Target, a CobB/CobQ-like glutamine amidotransferase domain-containing protein from an Actinomycetes bacterium: MIKLFSFEPYYFNNNGDQGNLEVVEFLLTEQGIRFKESVTIEDADFVLIGDASKAVMEEYSKQLGKLHKPIAARYKQGLPTLLVGSAYEFFAETLGLQYRQQTRESKFVTTQDGYFGYRNSDKTLPACFVKDAFVATSLFGPVLIKNPELLERIITGLSGKLNLPKTVIELIETIRSQNG

Starting binder, an antibody Fv with heavy and light variable domains: VH: DVQLQESGPSLVKPSQTLSLTCSVTGDSVTNDYWSWIRKFPGNRLEYMGYVKSDGGGLYNPSLKSRISITRDTSKNQYYLDLNSVTTEDTATYYCANHAGNYWGQGTLVTVSA VL: DIVLTQSPATLSVTPGNSVSLSCRASQSLLLGVHWYQQKSHESPRLLIKAASILNSGIPSRFSGSGSGTDFTLSINSVETEDFGMYFCQQPFFLPRTFGGGTKLEIK

Backbone model:
């Protein structure tokens, strides 16, 4: 039974970030792997914290602050995690990253490691920061569907073996080619 | 094999709470996410929301102030409560699992004075 | 909310002929849509998952295609048991939404 944690999924869902979790759930189901919601972040096999507005980040700052230690532990072990946008920025120092303000970059990019997505950020953080199955990114428009390599890292970290249907792989490649 | 069956009243008066039960057999209610979907006259389907395996619910924002989806693990059932109904809530109500492989038979609920 | 627009609203066909049903989304979808069939007085039946994956137990005359915003359900050589309503559903964005349906009826 895979345990899934998503922090405040209706509020931390700018640009549809909870779609990343729905994709993970769909792929687990297709492999016959059962899953359930985790009660706590510490008990979770997969953790998602999506992007949120400035007002939402301020409102939830205390609750997010309680997550620094478990996020640090997950990063050290490379455990399946996805932090998007404002969540990435919030936990960046916990991940050992420093950053500055910059002119907002709002365009499709391909990173040096080949990760593709729409970058929308005014910070100097790397567009994708990856350790094994731990992923933090400023790439929006649910990043996992655009990057089968990241999806494989997360699913393999959860199930030990990735087995994507060929039709799903072909669909992902089609989506990438249409946006590239 | 998993089977779902809706039960509850077929007639509810305006302003009352619509309460339905889904009985689950062939699996534990704790082992999946469980949904309510309704079909209005005229064949329009609406996804109402679901309860997660630990009892937390996610609801369609259009219903959020009126809807509650809960479960009872000892009875292996989950429930829909829809508050303050109007005639516009007249529909056939279905329970289903999250993946959409298993559906109940549906139960028609009419909201009428 | 993501709006799914199905066309045509009604499709009349003689058994043995092939048909295609359209579903158009108001924005690009992730892995696409699920397709459901619903016959009179029955519950919905899942046919196609994620645009193109045939669900277990569904006849191979059903197939799905498309990506982005445009999706198609195809039925090769329609049989008499295929008449009824067909709905697309997007399951990947909150809240999940359904299309308005296409009625497949005998000509």
């Amino acid at each position: 039974m895979i345990k899934l944690f998503s922090f405040e999924p209706y509020y931390f869902n700018n640009n549809g970030d909870q779609g990343n979790l729905e994709v993970v759930e769909f792929l687990l189901t297709e492999q016959g792997i059962r899953f359930k919601e985790s009660v706590t972040i510490e008990d979770a096999d997969f953790v998602l914290i999506g992007d949120a507005s400035k007002a939402v980040m301020e409102e939830y700052s205390k609750q997010l602050g309680k997550l620094h230690k478990p996020i640090a532990a997950r990063y050290k072990q490379g455990l399946p995690t996805l932090l998007v946008g404002s969540a990435y920025e919030f936990f960046a120092e916990t991940l050992g990253l420093q950053y500055r303000q910059q002119t907002r970059e709002s365009k499709f990019v391909t990173t040096q490691d080949g990760y593709f997505g729409y970058r929308n950020s005014d910070k100097t953080l790397p567009a994708c920061f990856v350790k094994d199955a731990f992923v933090a990114t400023s790439l929006f428009g649910p990043v996992l569907i655009k990057n089968p390599e990241l999806l494989e890292r997360i699913i393999t970290g959860l199930s030990g073996k990735l087995n994507l249907p060929k039709t799903v792989i072909e669909l992902i490649e089609t989506i990438r080619s249409q946006n590239g | 094999d998993v089977q779902l069956q809706e039960s509850g009243p077929s007639l509810v008066k305006p302003s009352q709470t619509l309460s339905l039960t889904c009985s689950v057999t062939g699996d534990s209610v704790t082992n999946d996410y469980w949904s309510w979907i309704r079909k209005f006259p005229g064949n329009r389907l609406e996804y109402m929301g679901y309860v997660k395996s630990d009892g937390g619910g996610l609801y369609n924002p259009s219903l959020k102030s009126r809807i509650s989806i809960t479960r009872d693990t000892s009875k292996n059932q989950y429930y829909l409560d829809l508050n303050s109904v109007t005639t516009e809530d007249t529909a056939t109500y279905y329970c289903a699992n999250h993946a959409g492989n298993y559906w109940g038979q549906g139960t028609l609920v009419t909201v009428s004075a | 909310d993501i709006v799914l627009t199905q066309s045509p609203a009604t499709l009349s066909v003689t058994p043995g002929n092939s048909v295609s049903l359209s579903c158009r989304a108001s924005q690009s979808l992730l892995l696409g849509v699920h397709w459901y069939q619903q016959k009179s007085h029955e519950s919905p039946r899942l046919l196609i998952k994620a645009a193109s994956i045939l669900n277990s137990g569904i006849p191979s005359r059903f197939s799905g295609s498309g990506s982005g915003t445009d999706f198609t359900l195809s039925i090769n050589s329609v049989e008499t048991e295929d008449f009824g309503m067909y709905f697309c559903q997007q399951p990947f964005f909150l809240p999940r939404t359904f299309g308005g349906g296409t009625k497949l009826e005998i000509k």

The site combines acidic and hydrophobic surfaces. One target helix presents Glu22, Glu25 and Glu30 alongside Val23 and Phe26, with Pro142, Ile145 and Leu171 nearby. The heavy chain lies toward the strand bearing Phe35, Lys36 and Glu37 and the loop bearing Pro9 and Tyr10, while the light chain covers the helical surface.

Residues are numbered sequentially along each chain, and those labelled heavy-chain or light-chain belong to the antibody. All structures here are predicted, and every verdict on binding is computed from them, not measured. Each round is compared with the template, the best design so far.

## Round 1: heavy-chain 54

Heavy-chain Asp54→Asn, in CDR-H2, is predicted to improve binding. The aspartate lies against target Glu37, placing like charges close together. Asparagine keeps that packing and forms a hydrogen bond with the glutamate. The likely explanation is that an amide of almost the same shape removes the repulsion and supplies a donor. The edit enters the template.

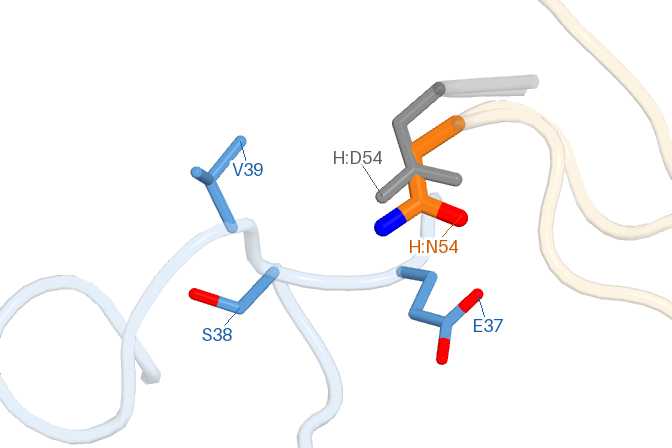
Heavy-chain Asp54→Asn beside target Glu37, Ser38 and Val39, with the old side chain in gray, the new one in orange and target residues in blue. Dashes in these pictures mark polar contacts in a single prediction; only those that persist from model to model count as bonds in the text.

## Round 2: heavy-chain 31 and 57, light-chain 50 and 91

With heavy-chain Asn31→Ser + Gly57→Ile and light-chain Ala50→Glu + Pro91→Thr, predicted binding is greatly reduced. The variant cannot be placed reliably on the target, so only the old contacts are known.

Heavy-chain Asn31 rests on target Met1 and makes a backbone hydrogen bond to Arg34, while heavy-chain Gly57 grazes Tyr10. Light-chain Ala50 sits against target Phe26, and light-chain Pro91 lies at the edge of Glu22. A charge beside the aromatic ring could be costly, as could altered loop geometry, but no single edit can be blamed. None is kept.

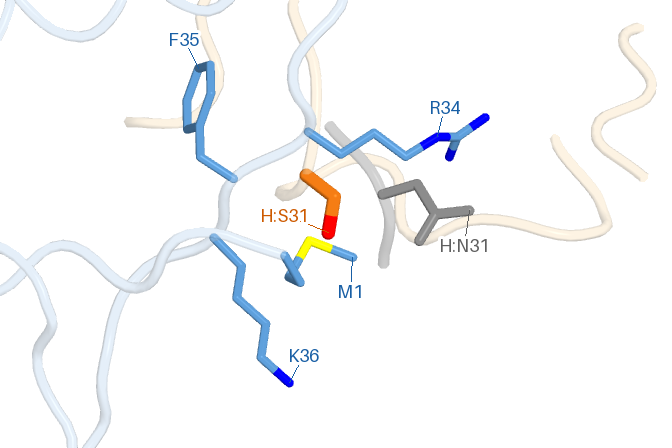
Heavy-chain Asn31→Ser with target Met1, Arg34, Phe35 and Lys36.

## Round 3: heavy-chain 31, 33 and 59, light-chain 96

The variant carrying heavy-chain Asn31→Gln + Tyr33→Phe + Tyr59→Phe and light-chain Arg96→Leu is expected to be a much weaker binder. It too lacks a dependable modelled pose.

In the template, heavy-chain Tyr33 lies on target Phe35 and Lys36 and hydrogen-bonds to the Glu37 backbone, and light-chain Arg96 forms a salt bridge with target Glu22. Phenylalanine has no hydroxyl and leucine no charge, so lost polar pairing is a plausible cause. Heavy-chain Asn31 and Tyr59 bond to target Arg34 and Tyr10 through backbone atoms, making their edits harder to interpret. The template stands.

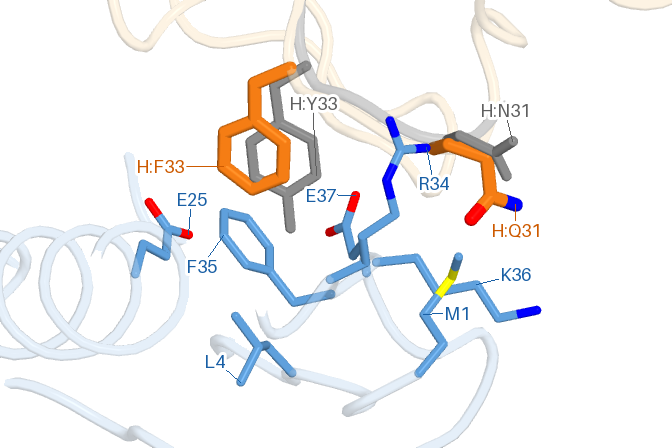
Heavy-chain Tyr33→Phe + Asn31→Gln, laid onto the template's pose, near target Met1, Glu25, Arg34, Phe35, Lys36 and Glu37.

## Round 4: light-chain 30

Light-chain Leu30→Gly, in CDR-L1, is predicted to be beneficial. The leucine's packing on target Pro142 and Ile145 disappears, and the glycine backbone hydrogen-bonds to target Gln178. Across the interface, heavy-chain Tyr33 gains hydrogen bonds to target Glu25 and Glu37 while losing its contacts with Lys36 and the Glu37 backbone.

Such distant changes suggest that the whole Fv settles differently once the loop has less bulk and more freedom. A hydrophobic contact may thus cost more in fit than it returns. Glycine is carried forward.

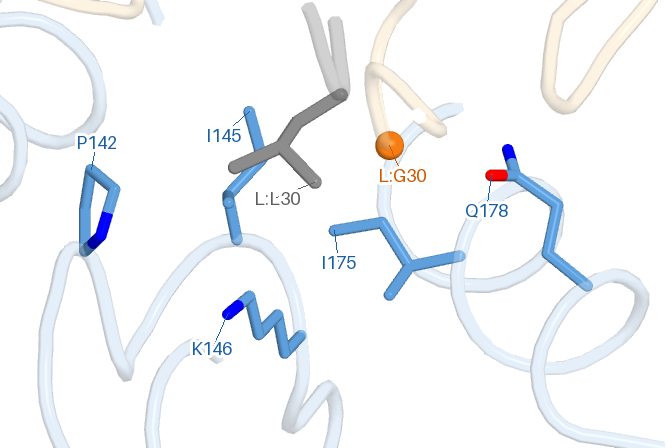
Light-chain Leu30→Gly with target Pro142, Ile145, Lys146, Ile175 and Gln178.

## Round 5: heavy-chain 33 and 52, light-chain 31 and 94

Predicted binding is improved by heavy-chain Tyr33→Arg + Lys52→Arg together with light-chain Leu31→Phe + Leu94→Pro.

Heavy-chain Arg33 replaces the tyrosine's hydrogen bonds with salt bridges to target Glu22 and Glu25, and still lies on Phe35. Heavy-chain Arg52 forms a salt bridge with target Glu37, where the lysine only packs, and also reaches Pro9. Light-chain Phe31 keeps the leucine's contacts with target Ile145, Leu171 and Ile175 and extends to Val23, Phe26, Leu27 and Leu151. Light-chain Pro94 stays on target Gln18 and Gly19 but no longer touches Glu22.

Cations meet carboxylates and a larger ring fills a hydrophobic pocket, although this round cannot apportion the credit. All four edits join the template.

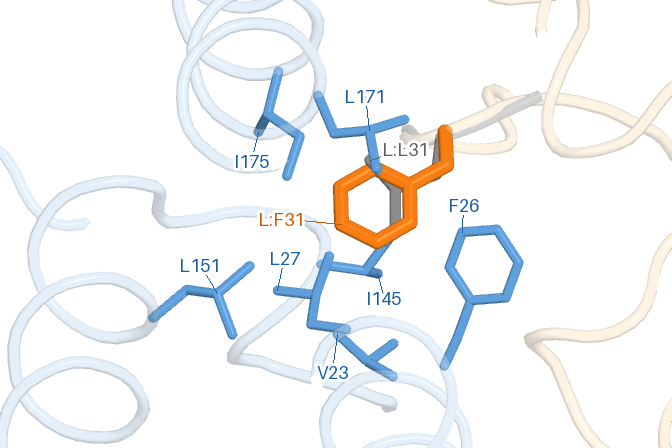
Light-chain Leu31→Phe among target Val23, Phe26, Leu27, Ile145, Leu151, Leu171 and Ile175.

## Round 6: light-chain 30

Light-chain Gly30→Ile is predicted to impair binding severely. Isoleucine makes contact with target Ile145, Lys146 and Ile175, but the backbone hydrogen bond to Gln178 is lost. Light-chain Ser28 also lets go of Gln178, and light-chain Phe31 withdraws from target Phe26 and Leu27.

As with the earlier leucine, bulk here appears to keep the loop from seating well, and this time it seems to pull the neighboring ring partly out of its pocket. Glycine stays.

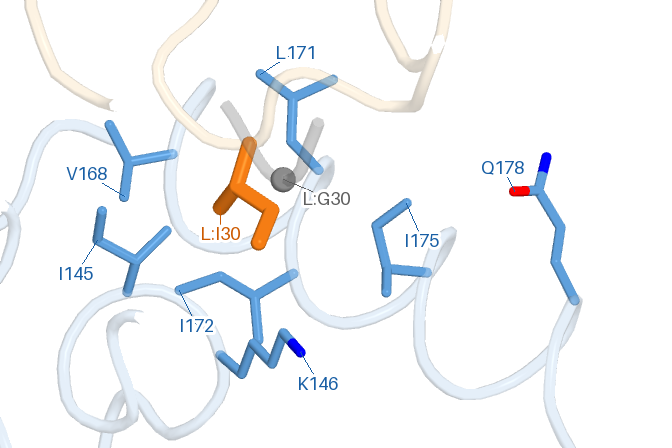
Light-chain Gly30→Ile near target Ile145, Lys146, Leu171, Ile175 and Gln178.

## Round 7: light-chain 28

After light-chain Ser28→Asn, predicted binding is essentially unchanged. Both residues hydrogen-bond to target Gln178, whose amide can donate or accept, so either small polar side chain seems adequate at this CDR-L1 position. The template keeps serine.

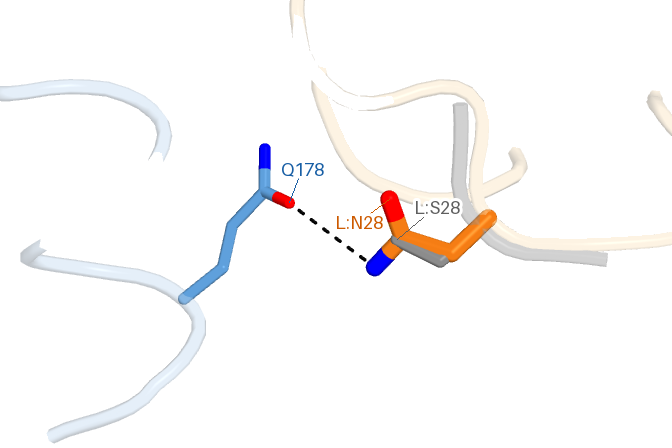
Light-chain Ser28→Asn beside target Gln178.

## Round 8: heavy-chain 52, light-chain 53, 93 and 94

The combination of heavy-chain Arg52→Asp and light-chain Ile53→Met + Phe93→Val + Pro94→Lys is predicted to be strongly deleterious.

Heavy-chain Asp52 puts a negative charge beside target Glu37 in place of a salt bridge, and falls short of Pro9. Light-chain Val93 has no lasting contact, whereas the phenylalanine covers target Pro142 and Ile145. Light-chain Met53 trades target Leu171 for Phe26, Glu30, Thr167 and Val168, and light-chain Lys94 leaves target Gly19 while gaining a salt bridge to Glu22.

Charge repulsion and lost aromatic packing are reasonable suspects, though neither is isolated. The set is discarded.

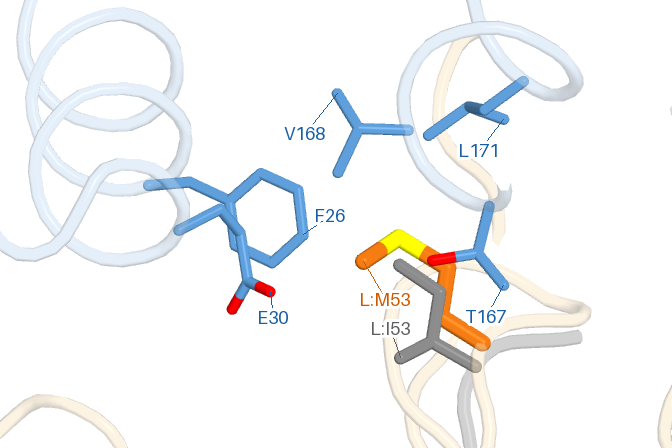
Light-chain Ile53→Met with target Phe26, Glu30, Thr167, Val168 and Leu171.

## Round 9: heavy-chain 52, 58 and 98, light-chain 29

Heavy-chain Arg52→Tyr + Leu58→Val + His98→Arg, with light-chain Leu29→Val, is predicted to be neutral overall.

Heavy-chain Tyr52 gives up the salt bridge but lies against target Ser6, Pro9, Leu21 and Glu37. Heavy-chain Val58 touches target Gln18 instead of Pro9 and Tyr10. Heavy-chain Arg98 exchanges a hydrogen bond to target Glu22 for a salt bridge to Glu25, and heavy-chain Arg33 switches from Glu22 to Glu37. Light-chain 29 loses only a marginal contact with target Ile145.

The glutamates can apparently change partners, and gains may be offsetting losses. The template is retained.

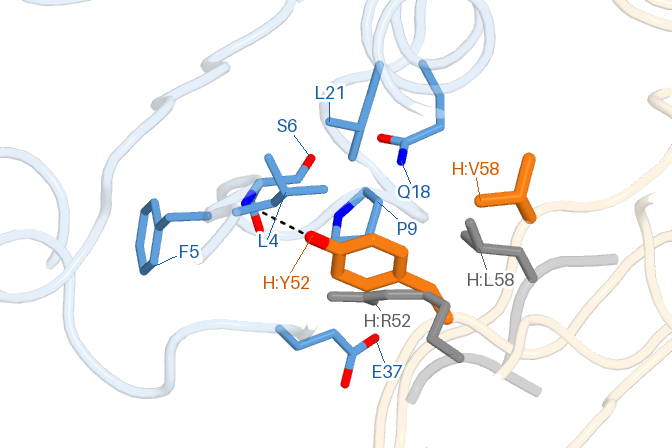
Heavy-chain Arg52→Tyr + Leu58→Val near target Ser6, Pro9, Gln18, Leu21 and Glu37.

## Round 10: heavy-chain 52

With heavy-chain Arg52→Pro, the Fv is expected to be a weaker binder. Proline still touches target Glu37 but provides neither the salt bridge nor the contact with Pro9. Heavy-chain Arg33 picks up a salt bridge to target Glu37 and leaves Phe35.

Since tyrosine is tolerated in the previous combination, reach may matter here as much as charge. Proline could also distort CDR-H2. Arginine remains.

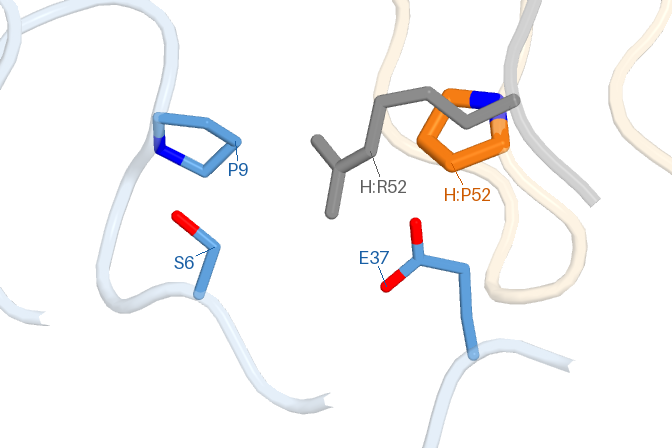
Heavy-chain Arg52→Pro with target Ser6, Pro9 and Glu37.

## Round 11: light-chain 53

Light-chain Ile53→Arg, in CDR-L2, leaves predicted binding about the same. Arginine preserves the contact with target Leu171, touches Thr167 and adds a salt bridge to Glu30. The contacts do not explain why this brings no gain, though light-chain Lys49 already pairs with that glutamate and a further cation may add little. The edit is not adopted.

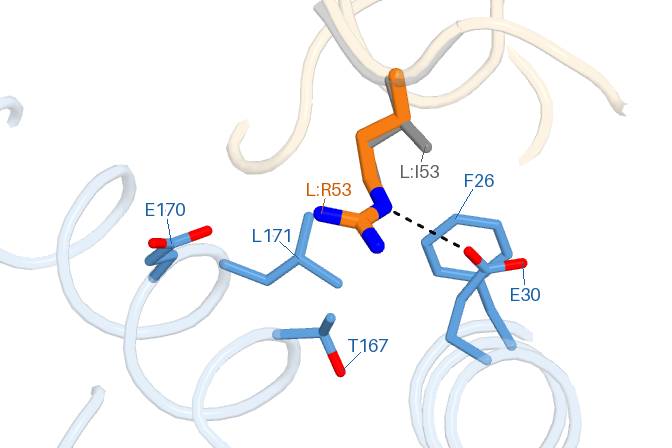
Light-chain Ile53→Arg near target Phe26, Glu30, Thr167, Glu170 and Leu171.

## Round 12: light-chain 96

Light-chain Arg96→Tyr, in CDR-L3, is predicted to impair binding. The salt bridge to target Glu22 gives way to a hydrogen bond and packing. Heavy-chain Tyr50 also gains a hydrogen bond to that glutamate, while heavy-chain Leu58 loses touch with target Tyr10.

Neutral donors seem an incomplete substitute for a positive charge at this position, a reading consistent with the leucine variant in round 3. The template keeps arginine.

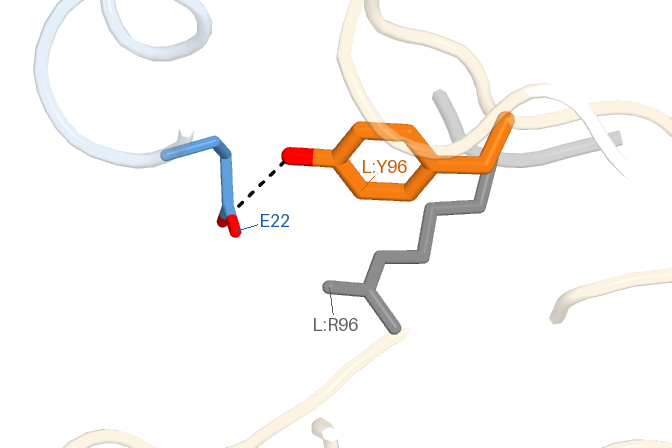
Light-chain Arg96→Tyr beside target Glu22.

## Round 13: heavy-chain 53

Heavy-chain Ser53→Phe is predicted to be neutral. Serine hydrogen-bonds to the backbone of target Glu37. Phenylalanine bonds to the same residue through its own backbone and lays its ring along Phe35, Lys36 and Glu37. Meanwhile heavy-chain Arg33 loses its salt bridge to target Glu22, which may cancel the added packing. Serine is retained.

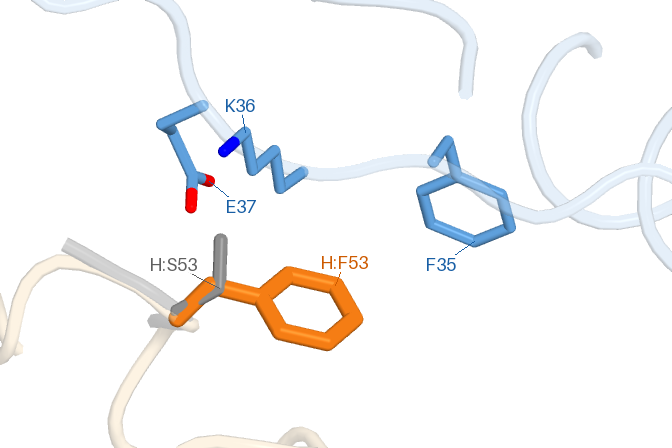
Heavy-chain Ser53→Phe along target Phe35, Lys36 and Glu37.

## Round 14: light-chain 94

Predicted binding is reduced by light-chain Pro94→Leu, which restores the starting residue. Leucine keeps the contact with target Gln18 but not Gly19. Farther away, light-chain Ser28 and Gly30 lose their hydrogen bonds to target Gln178, which pairs with light-chain Ser67 instead, and light-chain His34 leaves target Phe26.

This reversal isolates one edit from round 5 and shows that proline contributes in the present template, perhaps by holding CDR-L3 in a shape that seats the whole light chain. Proline stays.

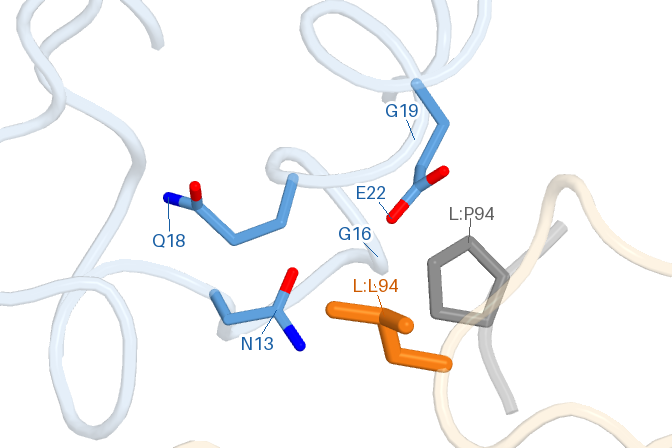
Light-chain Pro94→Leu with target Asn13, Gly16, Gln18, Gly19 and Glu22.

## Round 15: light-chain 91

Light-chain Pro91→Asp is predicted to be highly deleterious, and no reliable pose emerges. Proline makes only glancing contact with target Glu22, so the loss of that contact hardly explains the result. Aspartate may repel the glutamate, or CDR-L3 may need proline for its shape, which would also fit the threonine variant in round 2. The edit is rejected.

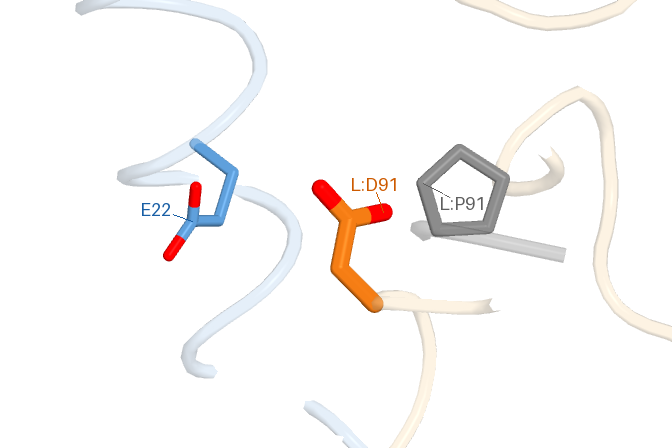
Light-chain Pro91→Asp near target Glu22.

## The resulting design

The best design is the template from round 5, which has a confidently modelled interface and is expected to be a much stronger binder than the starting Fv. It carries heavy-chain Tyr33→Arg + Lys52→Arg + Asp54→Asn and light-chain Leu30→Gly + Leu31→Phe + Leu94→Pro.

Its sequence: VH: DVQLQESGPSLVKPSQTLSLTCSVTGDSVTNDRWSWIRKFPGNRLEYMGYVRSNGGGLYNPSLKSRISITRDTSKNQYYLDLNSVTTEDTATYYCANHAGNYWGQGTLVTVSA VL: DIVLTQSPATLSVTPGNSVSLSCRASQSLGFGVHWYQQKSHESPRLLIKAASILNSGIPSRFSGSGSGTDFTLSINSVETEDFGMYFCQQPFFPPRTFGGGTKLEIK

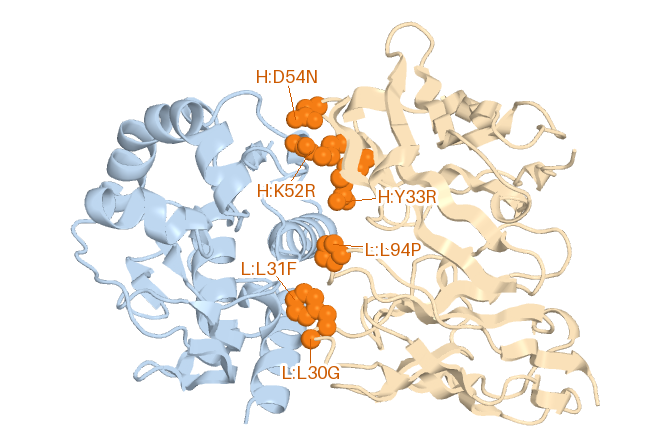
The final complex, with the target in pale blue, the binder in pale orange and side chains that differ from the start as orange spheres.

The predictions favor cations and hydrogen-bond donors facing target Glu22, Glu25 and Glu37. Arginines at light-chain 96 and heavy-chain 33 and 52 fill this role, with neutral asparagine at heavy-chain 54, although a large aromatic may also serve at heavy-chain 52. On the hydrophobic surface, the favored design places light-chain Phe31 in the pocket between target Val23, Phe26, Ile145 and Leu171, with light-chain Phe92 over Val23 and Phe26 and light-chain Phe93 over Pro142 and Ile145. Loop shape appears equally important, calling for glycine at light-chain 30 and prolines at light-chain 91 and 94.

Light-chain 28 and 53 and heavy-chain 53 accept substitutions without predicted gain. What the predictions disfavor is acidic side chains beside the target's glutamates, bulk at light-chain 30, a short side chain at heavy-chain 52, loss of charge at light-chain 96, and replacement of either CDR-L3 proline at 91 or 94.